Biochemist: What surface does this nanobody cover, and what are the sequences?

Structural biologist: A largely helical face of a DUF6932 family protein from Halomonadaceae, where acidic side chains surround a hydrophobic patch. All structures and outcomes here come from computation, not measurement.

Biochemist: So the target is: MNISEFELTYVKNAHRLALFEAFLKFVEKADEYLHPYQLAVYGSFITNKPSPGDIDVILQGFVRKDKWDEYSPSILRLDGPIHVKPFITMSMDDVYHLKPIDNVIKNFSNTEENKLRYFDIASYVQITF

And the starting nanobody, numbered sequentially along its chain, is: QVQLQESGGGTVQPGGSLKLSCSAAPENTRRIYSMGWFRQAPGQEREFVAGIKRSSGKTYYADSVKGRFTISRDNAMNAVYLQMNSVKAEDTAVYYCAAKDSVRRVDYESDYNYWGQGTQVTVSS

What does K53G+S55V+K100A+S102P do, across CDR2 and CDR3?

Structural biologist: Predicted affinity falls sharply, with no reliable binding arrangement. In the parent sequence, Lys53 rests against target Glu28, while Ser55 lies against target Leu24 and Lys25 and hydrogen-bonds to the latter's backbone. Lys100 and Ser102 make no lasting contact. No single substitution can be blamed.

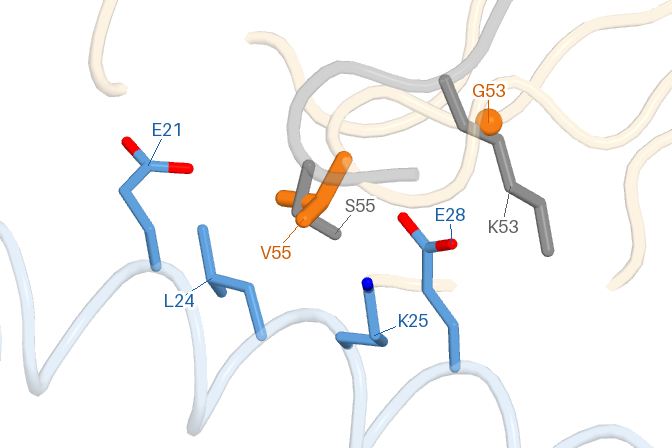
S55V and K53G near target Leu24, Lys25 and Glu28, with old side chains gray, new ones orange and target residues blue. In every panel, a dashed line is a polar contact in that particular model; only those that persist from model to model count as bonds in the text.

Biochemist: And D101N, in CDR3?

Structural biologist: It is expected to be a weaker binder. Asp101 grazes target Ile3 and Ser4. The uncharged asparagine settles against Ser4, while the binder's Arg31 stops doing so, perhaps a poor exchange.

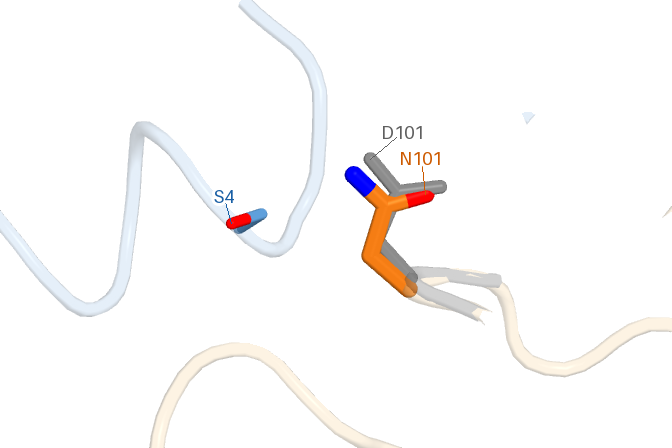
D101N beside target Ser4.

Biochemist: What about R54G+S56D, in CDR2?

Structural biologist: A large predicted loss, without a trustworthy pose. Arg54 forms salt bridges with target Glu7 and Glu21 and leans on Leu24, while Ser56 hydrogen-bonds to target Glu28. Glycine removes the positive charge and aspartate brings a negative one toward Glu28, so either could hurt.

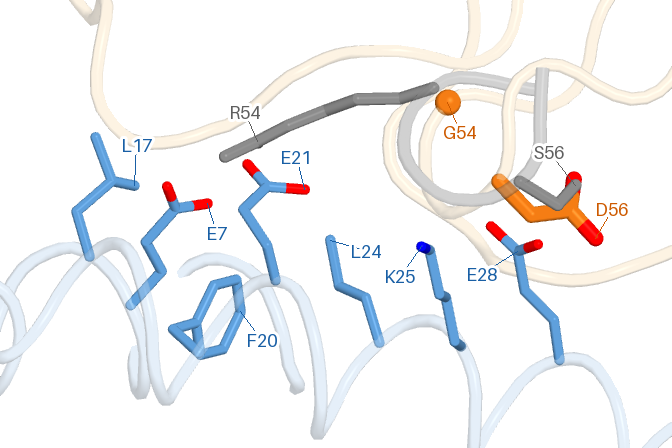
R54G+S56D laid onto the earlier design's pose, near target Glu7, Glu21 and Glu28.

Biochemist: How does V103G fare, in CDR3?

Structural biologist: Predicted binding is greatly reduced, and the binder's placement becomes uncertain. Val103 nestles among target Val27, Glu28, Asp31 and Phe129. Glycine probably leaves that partly hydrophobic site empty and loosens the loop.

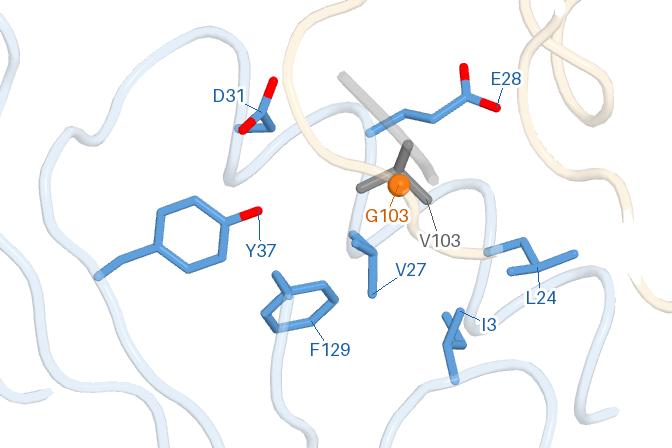
V103G among target Val27, Glu28, Asp31 and Phe129.

Biochemist: What happens with R54K?

Structural biologist: It ranks far lower. Lysine loses the salt bridges to target Glu7 and Glu21 and merely brushes Glu28. The binder's Tyr33 and Val103 also lose contacts, though Arg105 gains a backbone hydrogen bond to target Asp31. Charge alone seems insufficient: arginine's longer reach and broad guanidinium group probably let it engage both glutamates.

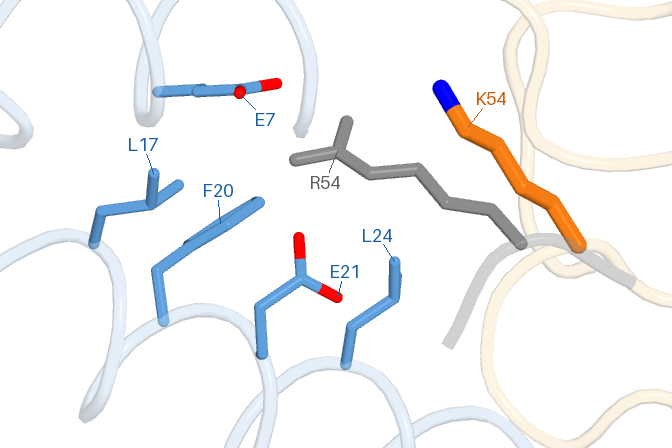
R54K near target Glu7, Glu21 and Leu24.

Biochemist: And Y33F+R105E, in CDR1 and CDR3?

Structural biologist: Predicted affinity drops steeply, leaving no dependable complex. Tyr33 lies against target Ile3, Ser4, Phe20 and Leu24, and hydrogen-bonds to Glu7 and the Ile3 backbone. Phenylalanine lacks its hydroxyl, while Glu105 puts negative charge where arginine skims target Asp31. Either may contribute.

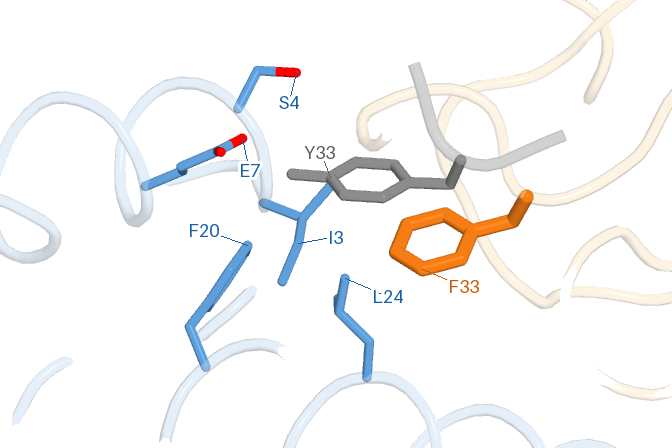
Y33F among target Ile3, Ser4, Glu7, Phe20 and Leu24.

Biochemist: What does K58V do, in CDR2?

Structural biologist: Predicted binding is essentially unchanged. Lys58 only grazes target Glu32 and valine makes no lasting contact, so there seems little to lose here. The starting design remains the parent sequence.

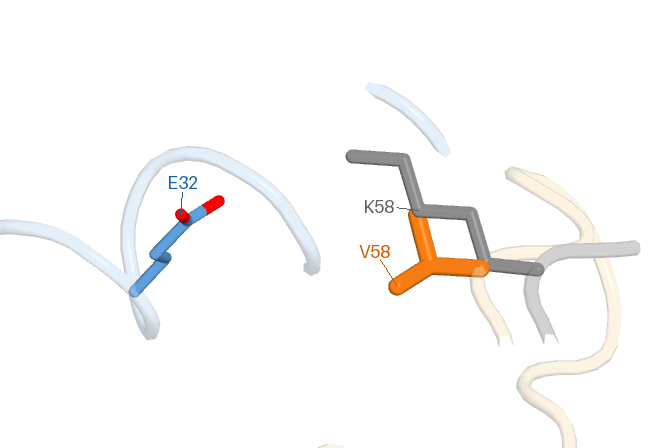
K58V near target Glu32.

Biochemist: What about N28Y+R105Y, in CDR1 and CDR3?

Structural biologist: That is expected to be a much weaker binder. Tyr28 gives up asparagine's faint contact with target Leu8, and Tyr105 gains a backbone hydrogen bond to target Asp31. The binder's Arg30 engages target Glu7 and Val11, but Arg31 leaves Ser4 and Leu8, and Val103 leaves Asp31. These mixed changes don't clearly explain so large a loss.

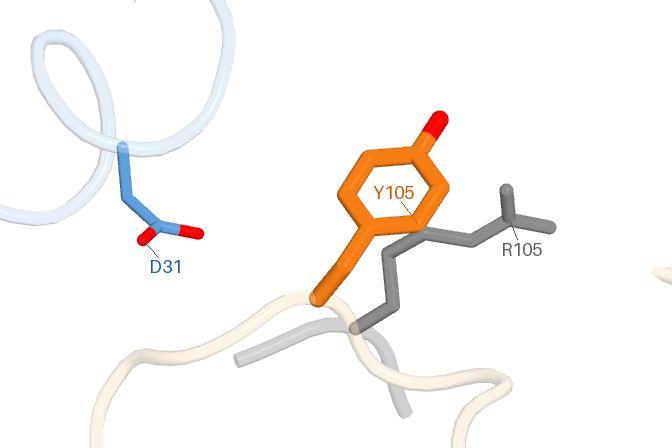
R105Y beside target Asp31.

Biochemist: And K53M+R54Y?

Structural biologist: Predicted affinity falls a long way, and no convincing pose emerges. Both positive charges disappear from residues facing target Glu7, Glu21 and Glu28. Tyrosine cannot reproduce the Arg54 salt bridges, a plausible cause, though methionine may contribute.

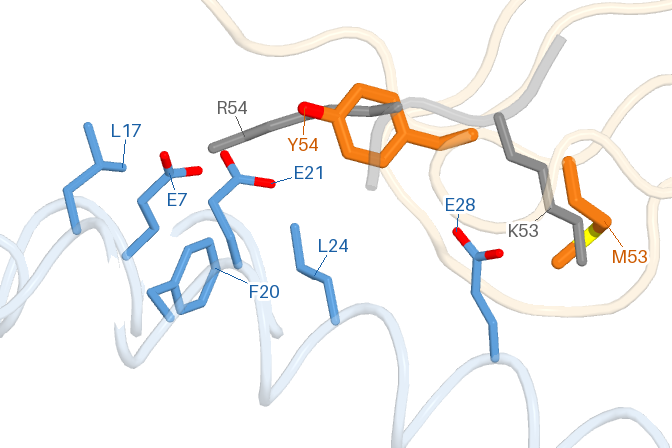
R54Y and K53M near target Glu7, Glu21 and Glu28.

Biochemist: How does K53R+R105L fare?

Structural biologist: It gives a predicted gain and becomes the parent sequence. Arg53 keeps the contact with target Glu28 and adds a salt bridge to Asp31, to which the Leu105 backbone also hydrogen-bonds. The binder's Ser55 gains a hydrogen bond to target Glu21, while Val103 loses contact with Glu28 and Asp31. Better engagement of Asp31 may explain the gain, but the two substitutions cannot be separated.

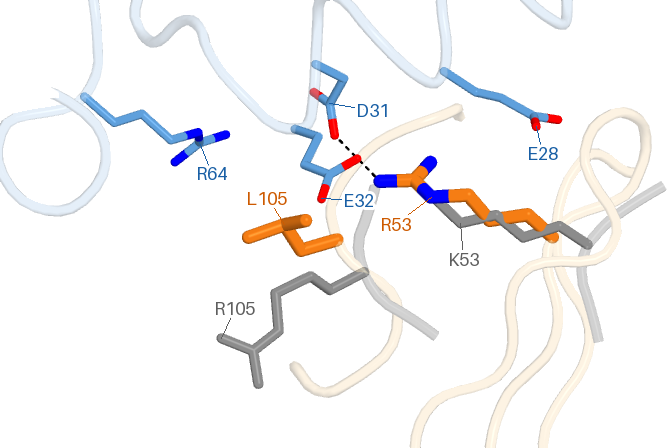
K53R and R105L near target Glu28, Asp31, Glu32 and Arg64.

Biochemist: What happens with S55A, in CDR2?

Structural biologist: Predicted binding is improved, and the substitution is carried forward. Alanine gives up serine's hydrogen bonds to target Glu21 but keeps the contacts with Leu24 and Lys25 and a backbone hydrogen bond to Glu28. A methyl group may suit those nonpolar surfaces better than a hydroxyl that must shed water.

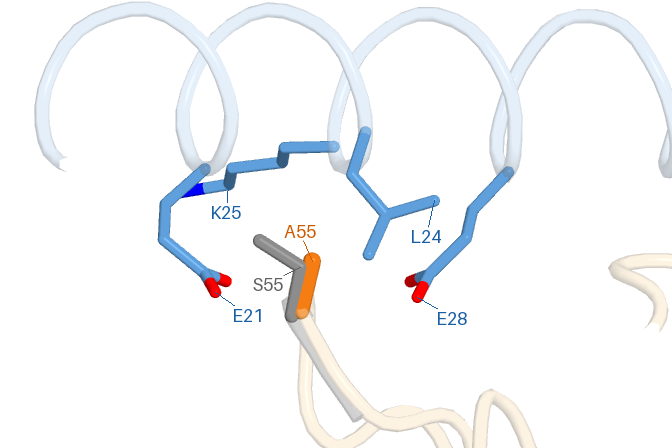
S55A beside target Glu21, Leu24, Lys25 and Glu28.

Biochemist: And K100Q+D101N+D107P+N113D, all in CDR3?

Structural biologist: It ranks higher, so all four join the parent sequence. Position 101 still only brushes target Ile3 and Ser4, and the others make no lasting contact. Yet the binder's Ser102 now meets target Phe129, and Val103 regains Glu28 and Asp31, suggesting a better-shaped loop. No substitution earns individual credit, and D101N alone is a predicted loss in the starting design.

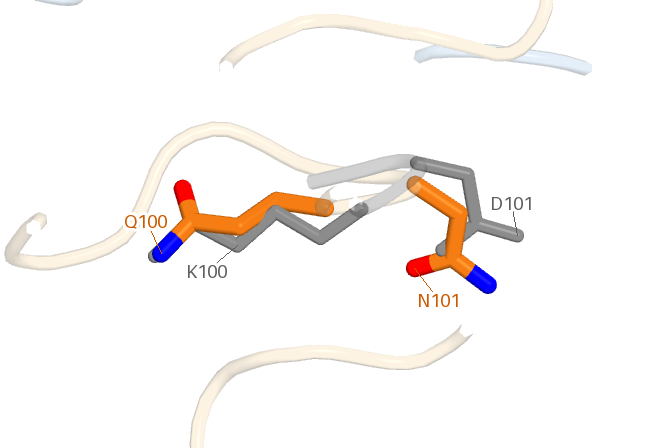
D101N and K100Q, with no target residue close enough to be drawn.

Biochemist: What about R53K+S102L+R104L+L105F?

Structural biologist: Predicted binding is heavily reduced, with no credible placement. The substitutions disturb Arg53's salt bridge to target Asp31, Ser102's contact with Phe129, Arg104's light contact with both, and Leu105's fit against target Arg64. Lysine may fall short and the bulkier residues may crowd the loop, but the cause is unresolved.

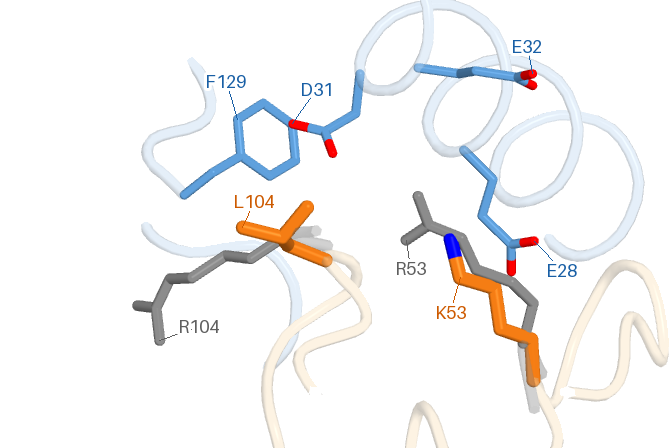
R53K and R104L near target Glu28, Asp31 and Phe129.

Biochemist: What does R31I do, in CDR1?

Structural biologist: It ranks about level and is not kept. Arg31 now only skims target Ser4. Isoleucine sits more closely against it, apparently without benefit.

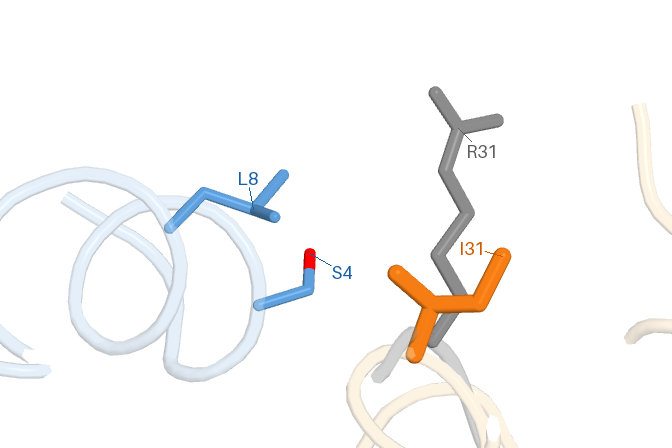
R31I near target Ser4 and Leu8.

Biochemist: And R54L+A55Y+R104F+L105Y?

Structural biologist: The predicted loss is large, and the complex cannot be placed reliably. Leucine cannot form Arg54's salt bridges to target Glu7 and Glu21, and tyrosine may be too big for Ala55's place against Leu24 and Lys25. Aromatic rings also replace residues near target Asp31, so the blame could be shared.

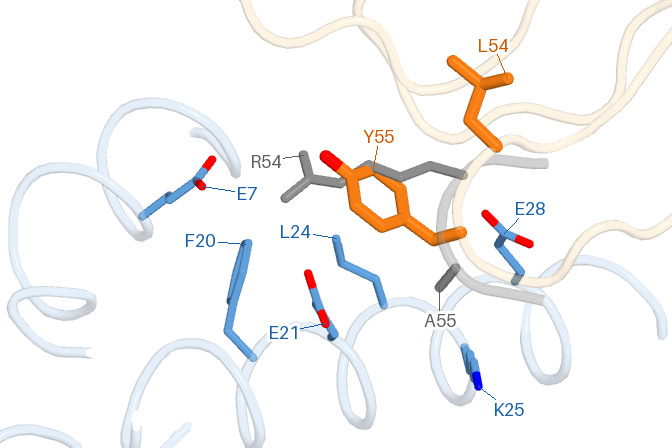
A55Y and R54L near target Glu7, Glu21, Leu24 and Lys25.

Biochemist: How does S56K fare?

Structural biologist: It is expected to be a far weaker binder, with no well-defined pose. Ser56 hydrogen-bonds to target Glu28 through both backbone and side chain. Lysine complements the glutamate's charge but probably cannot match that short-range geometry. Aspartate here is also part of a predicted loss, consistent with a preference for something small and neutral.

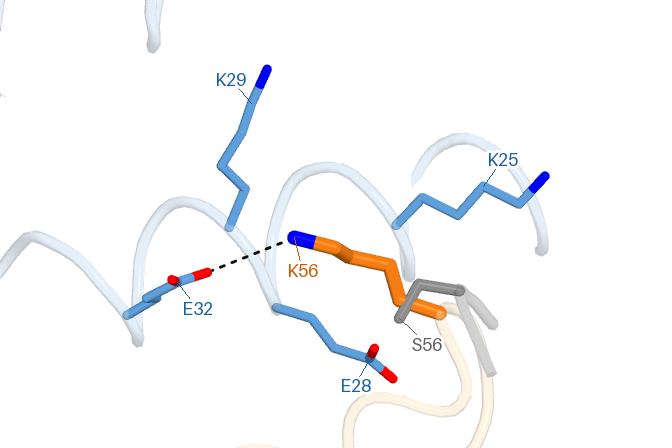
S56K near target Lys25, Glu28, Lys29 and Glu32.

Biochemist: What about Y33F+R53N+A55H+R104K?

Structural biologist: Predicted affinity plunges, and the binding arrangement is again uncertain. Phe33 lacks the hydroxyl for bonding to target Ile3 and Glu7, Asn53 cannot form a salt bridge with Asp31, and His55 may crowd Leu24 and Lys25. Lys104 replaces an arginine making only light contact. Their separate effects are unknown.

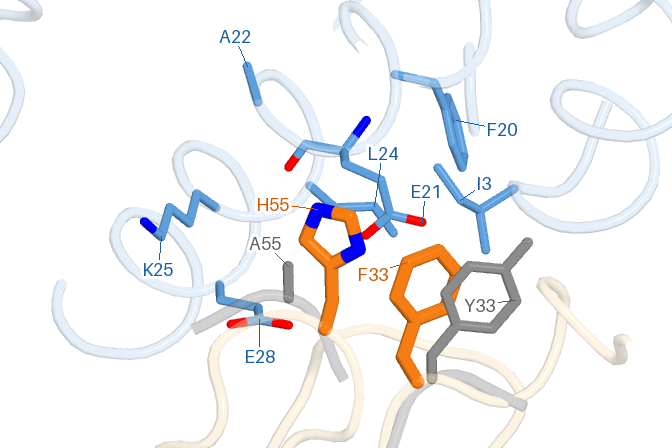
Y33F and A55H laid onto the earlier design's pose, near target Ile3, Phe20, Leu24 and Lys25.

Biochemist: Which design comes out best overall?

Structural biologist: The one carrying K53R+S55A+K100Q+D101N+R105L+D107P+N113D. It ranks far higher than the start, with a confidently predicted interface.

Its sequence is: QVQLQESGGGTVQPGGSLKLSCSAAPENTRRIYSMGWFRQAPGQEREFVAGIRRASGKTYYADSVKGRFTISRDNAMNAVYLQMNSVKAEDTAVYYCAAQNSVRLVPYESDYDYWGQGTQVTVSS

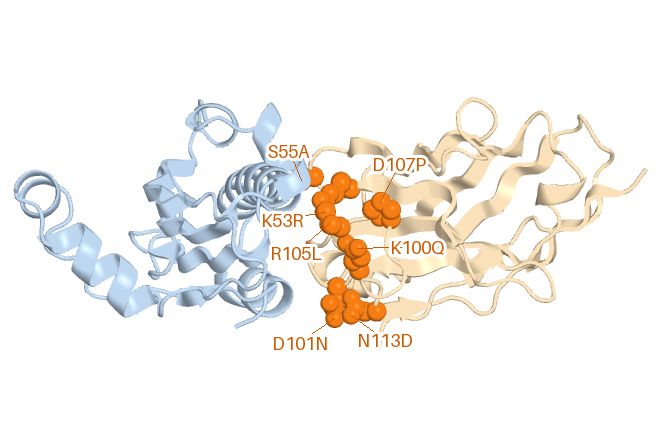
The final complex, with the target pale blue, the binder pale orange and side chains that differ from the start as orange spheres.

Biochemist: So what does this target want from a binder?

Structural biologist: The predictions favor positive charge precisely placed against its acidic side chains, with close-fitting residues on the hydrophobic patch. The clearest evidence supports Arg54 spanning target Glu7 and Glu21, Val103 against Val27 and Phe129, small Ala55 against Leu24 and Lys25, and Ser56 hydrogen-bonding to Glu28.

Tyr33 offers a ring for target Phe20 and Leu24 and a hydroxyl for polar partners, while Arg53 and the Leu105 backbone engage Asp31, though these positions change only alongside others. The binder's Arg30 and Lys58 add salt bridges to target Glu7 and Glu32 in the final model, although position 58, like 31, tolerates substitution where tried.

The predictions argue against lysine at 54 or 56 and glycine at 103. More tentatively, they discourage losing the Tyr33 hydroxyl, adding bulk at 55, or placing acidic residues opposite the target's own.